Editing a minibinder against a Burkholderiaceae C-type lectin domain-containing protein

Target sequence: MRVLMAWVLSMSVGSMSSVALASDQIFTGTFEGTGRACSGALHVRAKTIEWESAYSVCKATHYEILEKTLDRDRERVVFHLKQRGNRCRYSVIEVEHASGYTWNVSGYQSLEGFQKRDLPEWGNSPLPERQVLSCLMTKTD

Starting binder sequence: QAFDRALMEMLKRILKDPDLSPEDRQIVQKQLRYFQKYGIDTFGDRSRKAIKIISRYLREQEQ

The predicted pose of the binder on its target:
């Protein structure tokens, strides 16, 4: 009886941890960048996102998910920050797995900028609000 | 910085791939020239597109 209870308890705890939203947990964690623009950290948590970088400080805030793809060939999520401080330049953060611990993290200054990102007039525009930051970052946990 | 050097070396390796499309080759060439002249700067659409090409290349090499 004691051995069976202890074994069941251990298995139940392990099983609950294994079942807990593995697909959502792949995006949760800390991503670290280097270089002039990309140095800093992105912290993705269950309900908040925080991104401190060289030219922008996005303190922890709630997000909504605009897009999510989770299959063998593509692991990608797009966050929309509903509230941001004056020092936070990005309202949309795209996170896409590249390989191993390397992730592509892109910041867009508006939802419109994200939606129009592939239009030539946006890519060739010198306007500050059309600028995107794109970083190769390392997921450290 | 080791990451910045690794990034430039990755762009050079991608350019040696004979299967790289003409469009992607132009993007990577422009990005490499930009980094060589101005240092690593990831602002703008050129950098976004180049980093997506790098990311795809990394995924293809793993599998």
């Amino acid at each position: 009886m004691r051995v069976l209870m202890a074994w069941v308890l251990s298995m139940s705890v392990g099983s609950m941890s294994s079942v807990a939203l593995a697909s959502d947990q792949i995006f949760t964690g800390t991503f670290e960048g280097t270089g002039r623009a990309c140095s800093g950290a992105l912290h993705v948590r269950a309900k908040t996102i925080e991104w401190e970088s060289a030219y922008s400080v996005c303190k922890a805030t709630h997000y909504e998910i605009l897009e999510k793809t989770l299959d063998r060939d593509r692991e990608r999520v797009v966050f929309h920050l509903k509230q941001r401080g004056n020092r936070c330049r990005y309202s949309v953060i795209e996170v896409e797995h590249a390989s191993g611990y390397t992730w592509n993290v892109s910041g867009y200054q508006s939802l419109e900028g994200f939606q129009k990102r592939d239009l030539p007039e946006w890519g060739n525009s010198p306007l500050p609000e059309r600028q995107v930051l794109s970083c190769l970052m390392t997921k450290t946990d | 910085q080791a990451f910045d050097r690794a990034l430039m070396e990755m762009l050079k390796r991608i350019l040696k791939d004979p299967d790289l499309s003409p469009e992607d080759r132009q993007i990577v060439q422009k990005q490499l020239r930009y980094f060589q002249k101005y240092g690593i700067d990831t602002f703008g659409d050129r950098s976004r597109k180049a980093i997506k090409i790098i990311s795809r290349y990394l995924r293809e090499q793993e599998q």

The target was a C-type lectin domain-containing protein from Burkholderiaceae, possibly a single domain of it, and the binder was a helical protein of 63 residues. The site lay across several target strands and their adjoining loops. The binder's third helix ran from target R117 and D118, past N104, S134, L136 and the acidic pair E94 and E96, to A98 and S99. Its first helix reached target T34 and L136.

All structures and binding outcomes described here were predicted, and none was measured. Each mutant was made from and compared with the parent sequence, meaning the best design up to that point.

1. E62A removed a carboxylate near the end of helix 3, where the glutamate had hydrogen-bonded to target S99 and the backbone of G100. Relative to the parent sequence, the edit did not appreciably alter the predicted association and was not kept. Alanine only grazed S99, suggesting that the lost bonds had been worth little.

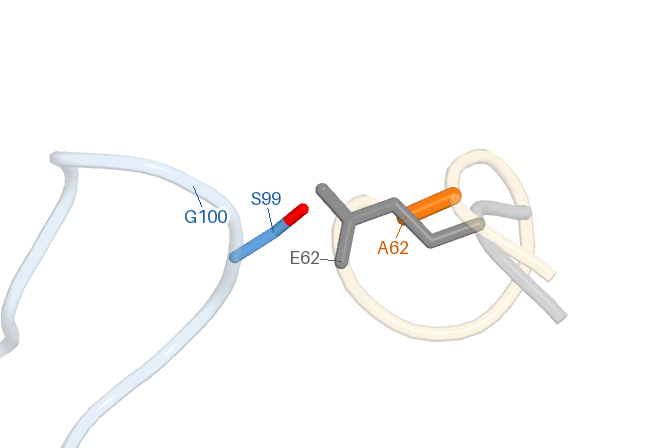
E62A beside target S99 and G100, with the old side chain in gray, the new one in orange and target residues in blue. Each close-up shows one of several predicted models, with close polar atoms joined by dashes; the discussion ignores those that don't recur across predictions.

2. G44Y placed an aromatic ring on the loop before helix 3, where glycine had lightly touched target V132. The mutant was expected to bind no differently and was set aside. Tyrosine lay against target A37 and L133, and binder D45 gained a salt bridge to target R130. Binder R48 and I51 each lost some packing, which may have offset these gains.

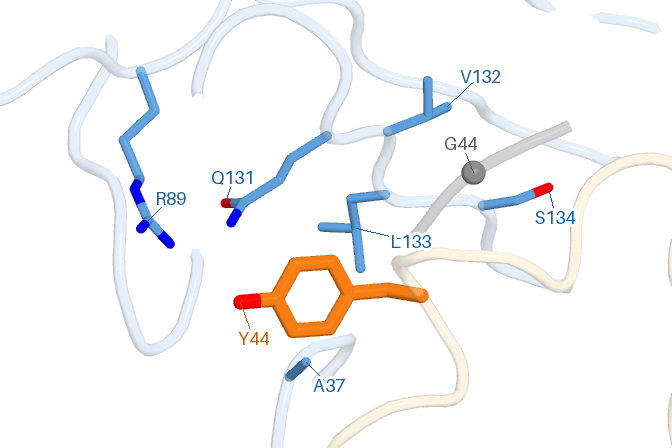
G44Y near target A37, V132 and L133, with the old binder laid onto the new pose.

3. R48K changed a helix 3 arginine that rested against target Y108, R117, V132 and S134, hydrogen-bonded to the R117 backbone and formed a salt bridge with D118. This was computed to be an affinity-reducing change and was rejected. The mutant could not be placed reliably on the target. Because lysine retains the charge, arginine's reach and flat, hydrogen-bonding guanidinium group probably mattered.

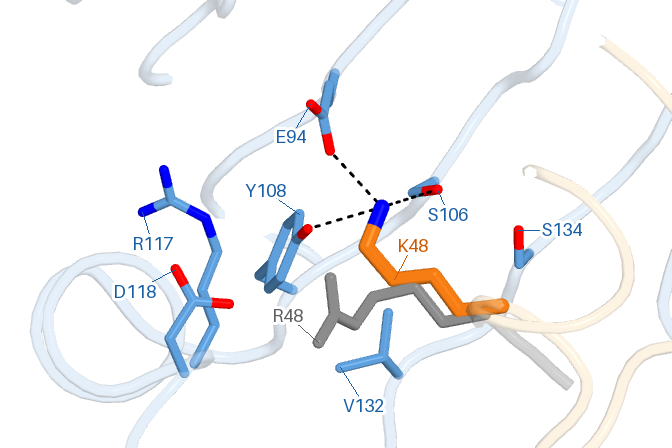
R48K among target Y108, R117, D118, V132 and S134.

4. L58T put a smaller, polar residue in helix 3, where leucine had brushed target A98, S99 and T102. Its predicted effect was to reduce binding, and leucine stayed. No dependable model of the complex emerged. Leucine's slight contacts did not explain the loss, although β-branched threonine may have supported the helix less well.

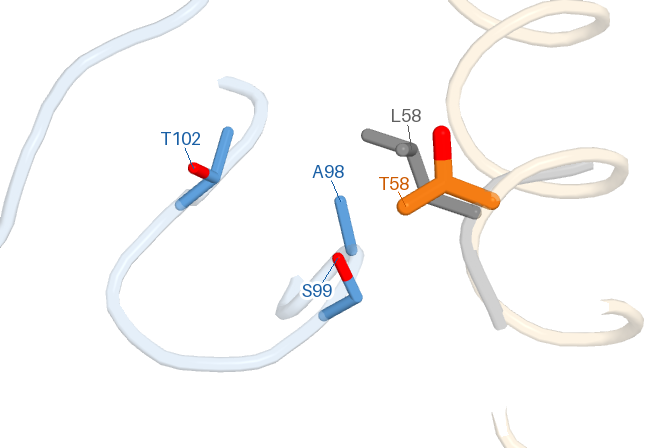
L58T near target A98, S99 and T102.

5. S55A removed the hydroxyl from a helix 3 serine lying against target A98. Predicted binding was steady, and the parent sequence was retained. Alanine made only marginal contact with A98, while binder K52 gained a hydrogen bond to target N104. The hydroxyl appeared dispensable.

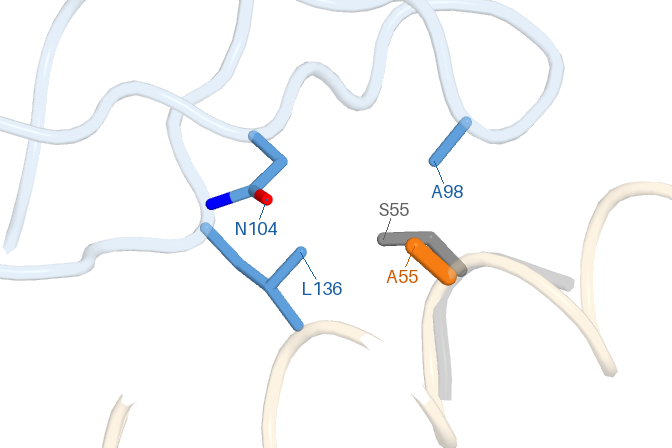
S55A near target A98, N104 and L136.

6. E62T replaced the glutamate bonded to target S99 and G100 with a short, neutral side chain. The modelled association was essentially unaltered, and the edit was dropped. Threonine scarcely reached S99 and, like alanine, implied that this position contributed little.

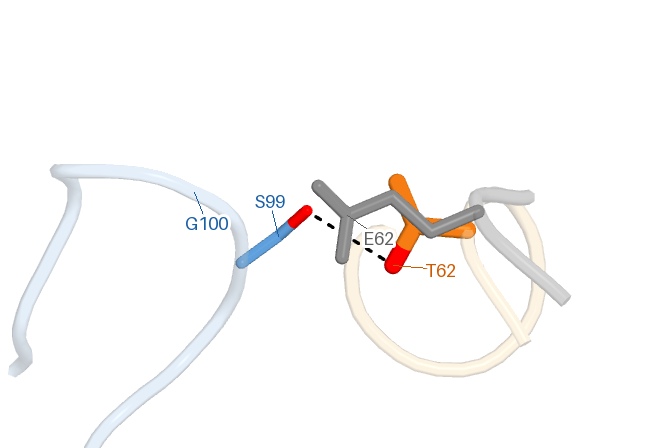
E62T beside target S99 and G100.

7. I51R introduced a long, charged residue into helix 3, where isoleucine had nestled among target N104, S134, C135 and L136. Given this edit, the binder was expected to bind worse, so it was discarded. Its placement became uncertain, perhaps because arginine was too large for this uncharged patch or too costly to strip of water.

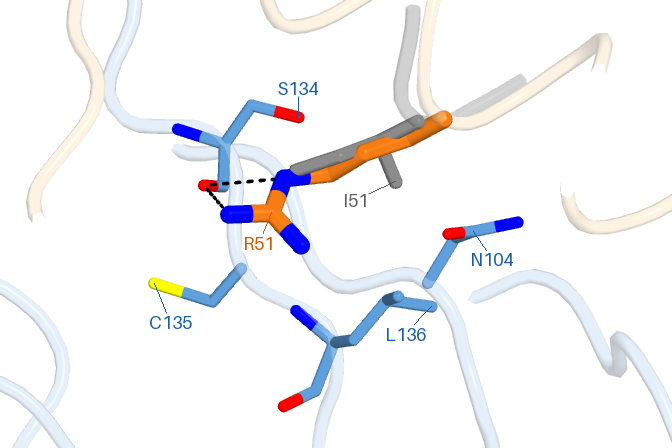
I51R among target N104, S134, C135 and L136.

8. I51H presented a compact polar ring to the same target patch. It was an affinity-neutral change in the prediction and was not adopted. Histidine kept contact with target S134 and L136 and hydrogen-bonded to S134, which may have compensated for the packing lost at N104 and C135.

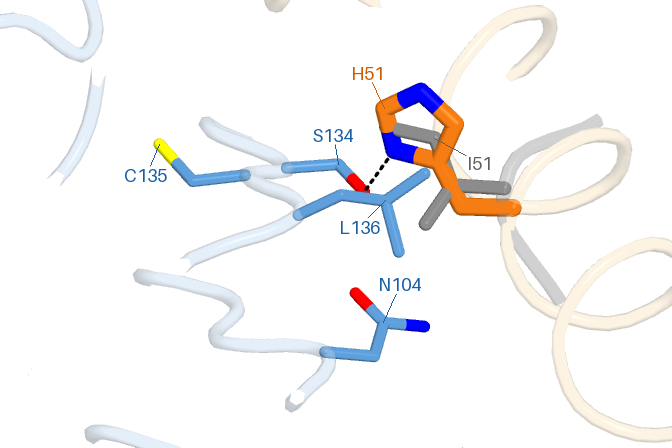
I51H among target N104, S134, C135 and L136.

9. T42M lengthened a binder loop residue that had just reached target A37. It did essentially nothing to predicted binding, and threonine remained. Methionine lay against target C38 and S134, and its backbone hydrogen-bonded to that of S134. Why these additions brought no benefit was not evident from the contacts.

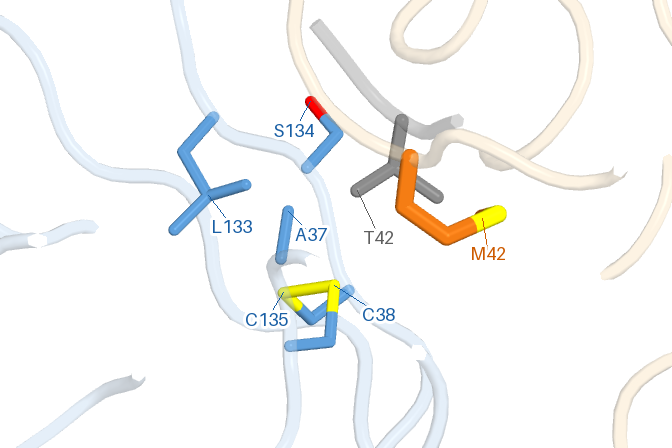
T42M near target A37, C38 and S134.

10. L58F enlarged the leucine that skimmed target A98, S99 and T102. Predicted binding was lower, and the edit was rejected. As with threonine, no reliable bound arrangement was found. Losses with both a smaller and a larger residue suggested that leucine's shape mattered, possibly for packing within the binder.

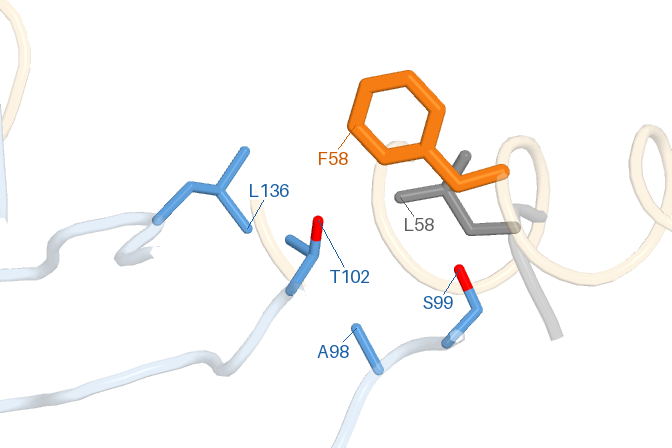
L58F near target A98, S99, T102 and L136.

11. F3Y added a hydroxyl to the helix 1 phenylalanine resting on target T34 and L136. The edit greatly strengthened the predicted association, and this mutant became the parent sequence. Tyrosine lay against target T34, G35 and C38 and hydrogen-bonded to the backbone of L136. It may have seated helix 1 better than phenylalanine did, although the contacts alone could not show that the new bond was responsible.

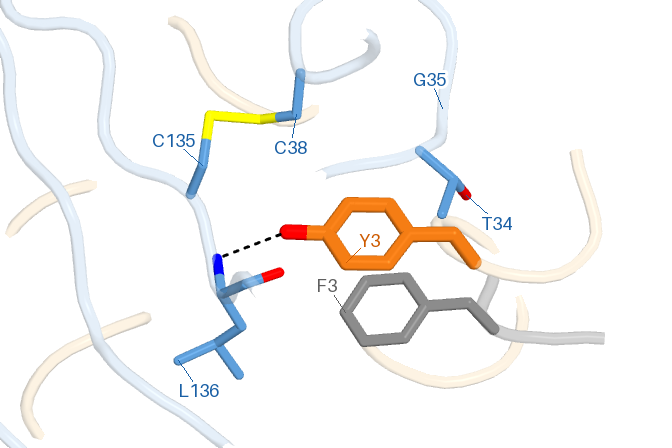
F3Y beside target T34, G35, C38 and L136.

12. I51S shortened the isoleucine that now contacted target S134 and L136. The mutant was expected to bind far worse and was discarded. It had no trustworthy position on the target. Serine was probably too short either to fill the space or to reach a compensating hydrogen-bond partner.

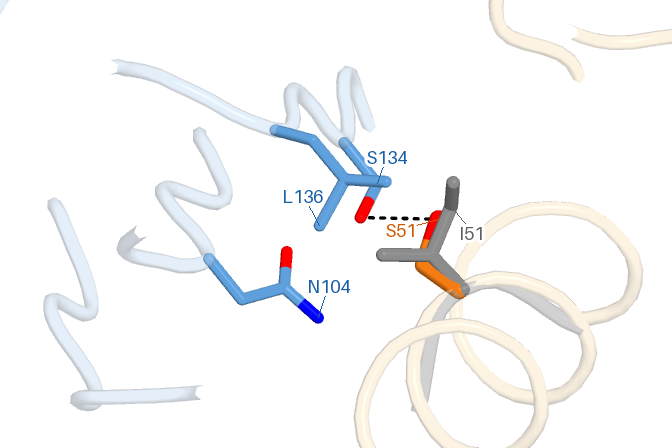
I51S near target N104, S134 and L136.

13. R59L made a helix 3 position hydrophobic where arginine had hydrogen-bonded to the backbone of target H97. This was predicted to be an affinity-reducing change and was not kept. Leucine made only glancing contact with target D73, A98 and S99. The likely cost was the loss of a side chain able to bond to the target backbone.

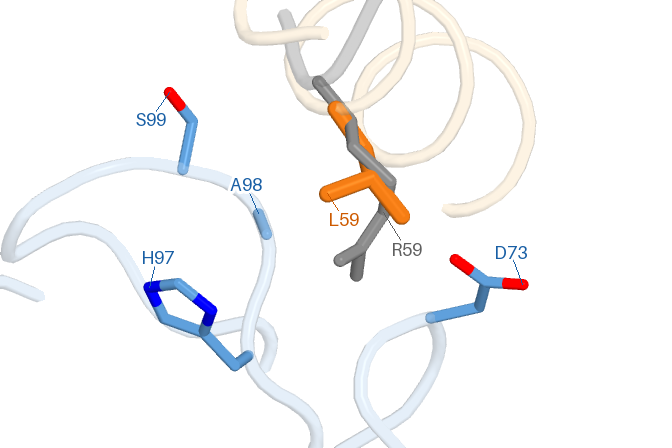
R59L near target D73, H97, A98 and S99.

14. S55D introduced a negative charge where serine, in the current parent sequence, lightly touched target A98, N104 and L136. Its computed effect was to reduce binding sharply, and it was rejected. The complex could not be modelled with confidence. Partial burial of a carboxylate near target E96 was a plausible cause.

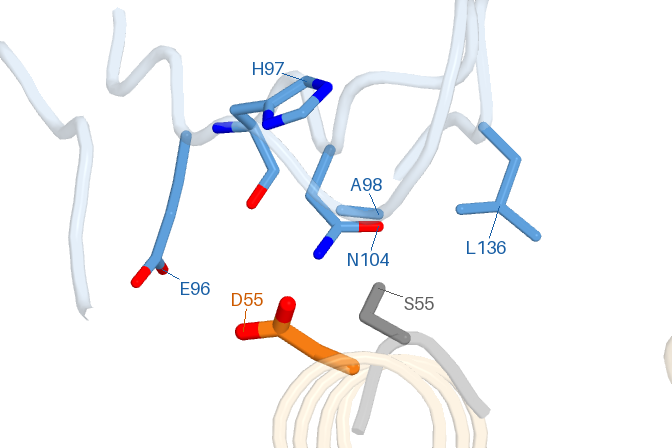
S55D near target E96, A98, N104 and L136.

15. S55V replaced the same loosely fitting serine with a small hydrophobic residue. Predicted binding was higher, and the edit joined F3Y in the parent sequence. Valine fitted against target A98 and N104, while binder G44 and D45 gained backbone hydrogen bonds to target V132 and G123, respectively. Valine probably filled space that serine and alanine left open, without the charge of aspartate.

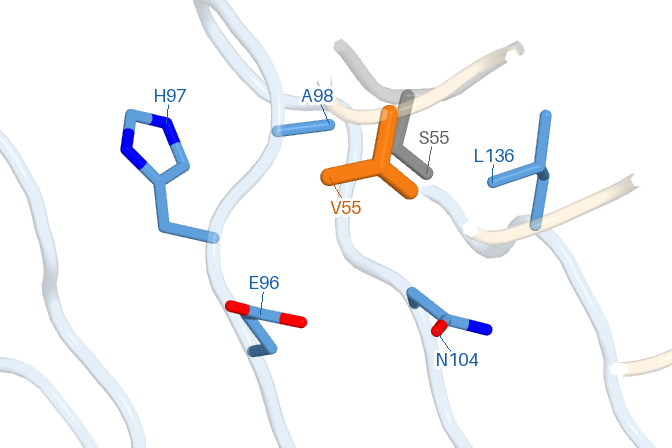
S55V near target E96, A98, N104 and L136.

16. I14V trimmed a helix 1 residue that had no consistent contact with the target. It did not alter the predicted association and was not carried forward. Valine also stayed clear of the target. Contacts elsewhere were both gained and lost, apparently with no net effect.

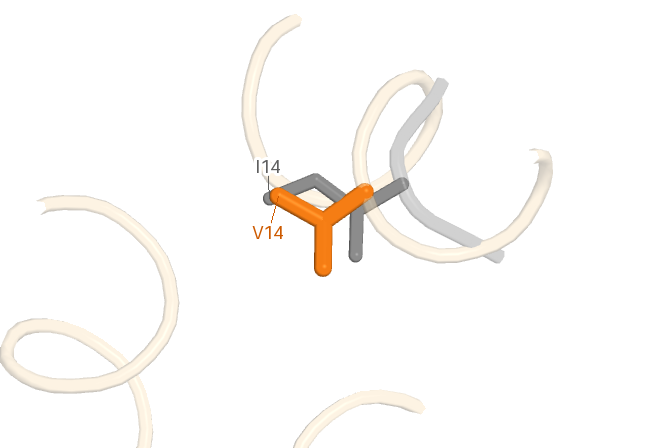
I14V, with no target residue close enough to be drawn.

17. R59H replaced an arginine that now paired with target E96, bonded to the H97 backbone, touched A98 and lay near the like charge of R74. The mutant was expected to bind about as well, so arginine was retained. Histidine kept the A98 contact and hydrogen-bonded to the backbone of target D73. That capacity, which leucine lacks, may explain why it was tolerated.

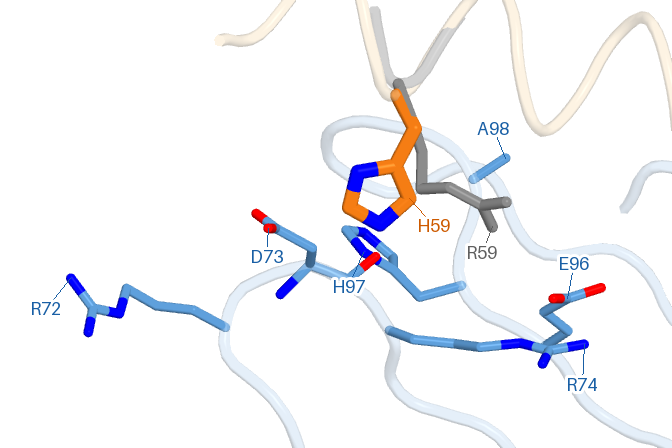
R59H among target D73, R74, E96, H97 and A98.

18. Y3M put a flexible chain in place of the tyrosine that touched target T34, G35, C38 and L136 and bonded to the L136 backbone. The change was modelled as affinity-neutral, and tyrosine stayed. Methionine only grazed target T34, L136 and T138, but binder T42 gained hydrogen bonds to target S134 and binder F43 met target A37. These loop contacts may have compensated. In this background, at least, tyrosine's ring and hydrogen bond appeared replaceable.

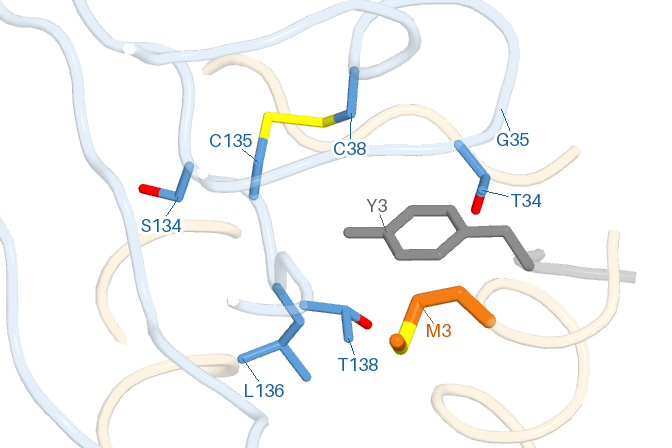
Y3M near target T34, G35, C38, L136 and T138.

19. I51N substituted an amide of similar size for the isoleucine lying against target S134 and L136. Its predicted effect was to improve binding, and it was adopted. Asparagine fitted against target N104 and S134 and hydrogen-bonded to N104. The binder loop gained contacts at T42 and F43, although helix 1 lost some packing. Asparagine probably offered a well-placed polar group with more reach than serine and less bulk than histidine or arginine.

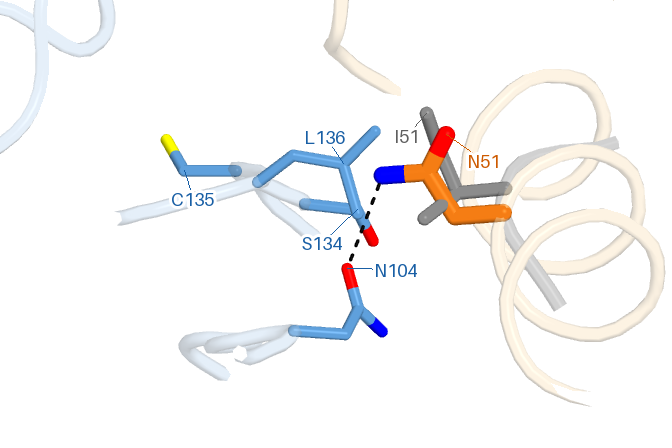
I51N among target N104, S134, C135 and L136.

The best design carried F3Y, S55V and I51N. It was predicted to bind far better than the starting binder, and its interface was modelled with confidence.

Final binder sequence: QAYDRALMEMLKRILKDPDLSPEDRQIVQKQLRYFQKYGIDTFGDRSRKANKIIVRYLREQEQ

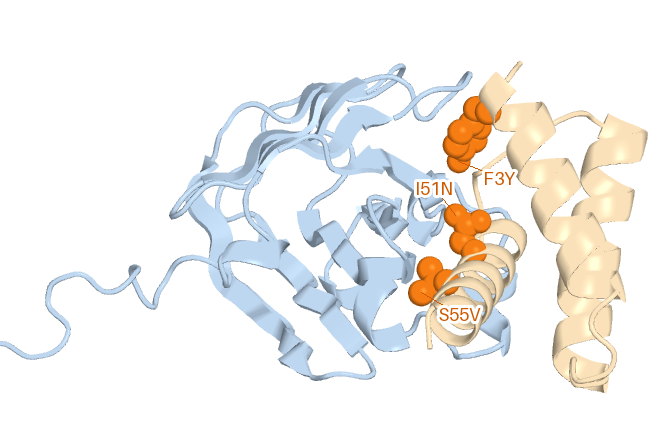
The final complex, with the target in pale blue, the binder in pale orange and the side chains that differ from the start as orange spheres.

The predictions favored a binder whose third helix carried most of the interface. They preferred arginine at position 48, beside target Y108, R117 and D118; asparagine at 51, facing target N104; a small hydrophobic valine at 55, against target A98; leucine at 58; and a hydrogen-bond donor, arginine or histidine, at 59. On helix 1, tyrosine at position 3 was strongly preferred to phenylalanine, with methionine a comparable alternative to tyrosine in a later background.

Binder K52 paired with target E94 and E96, and binder I54 covered target L136, but neither was varied. The binder loop at 42 to 44 bonded through its backbone to target S134 and V132 and gained nothing from the larger side chains tried, while position 62 was tolerant. The predictions disfavored lysine at 48, a very short or a long charged residue at 51, a negative charge at 55, threonine or phenylalanine at 58, and nonpolar leucine at 59.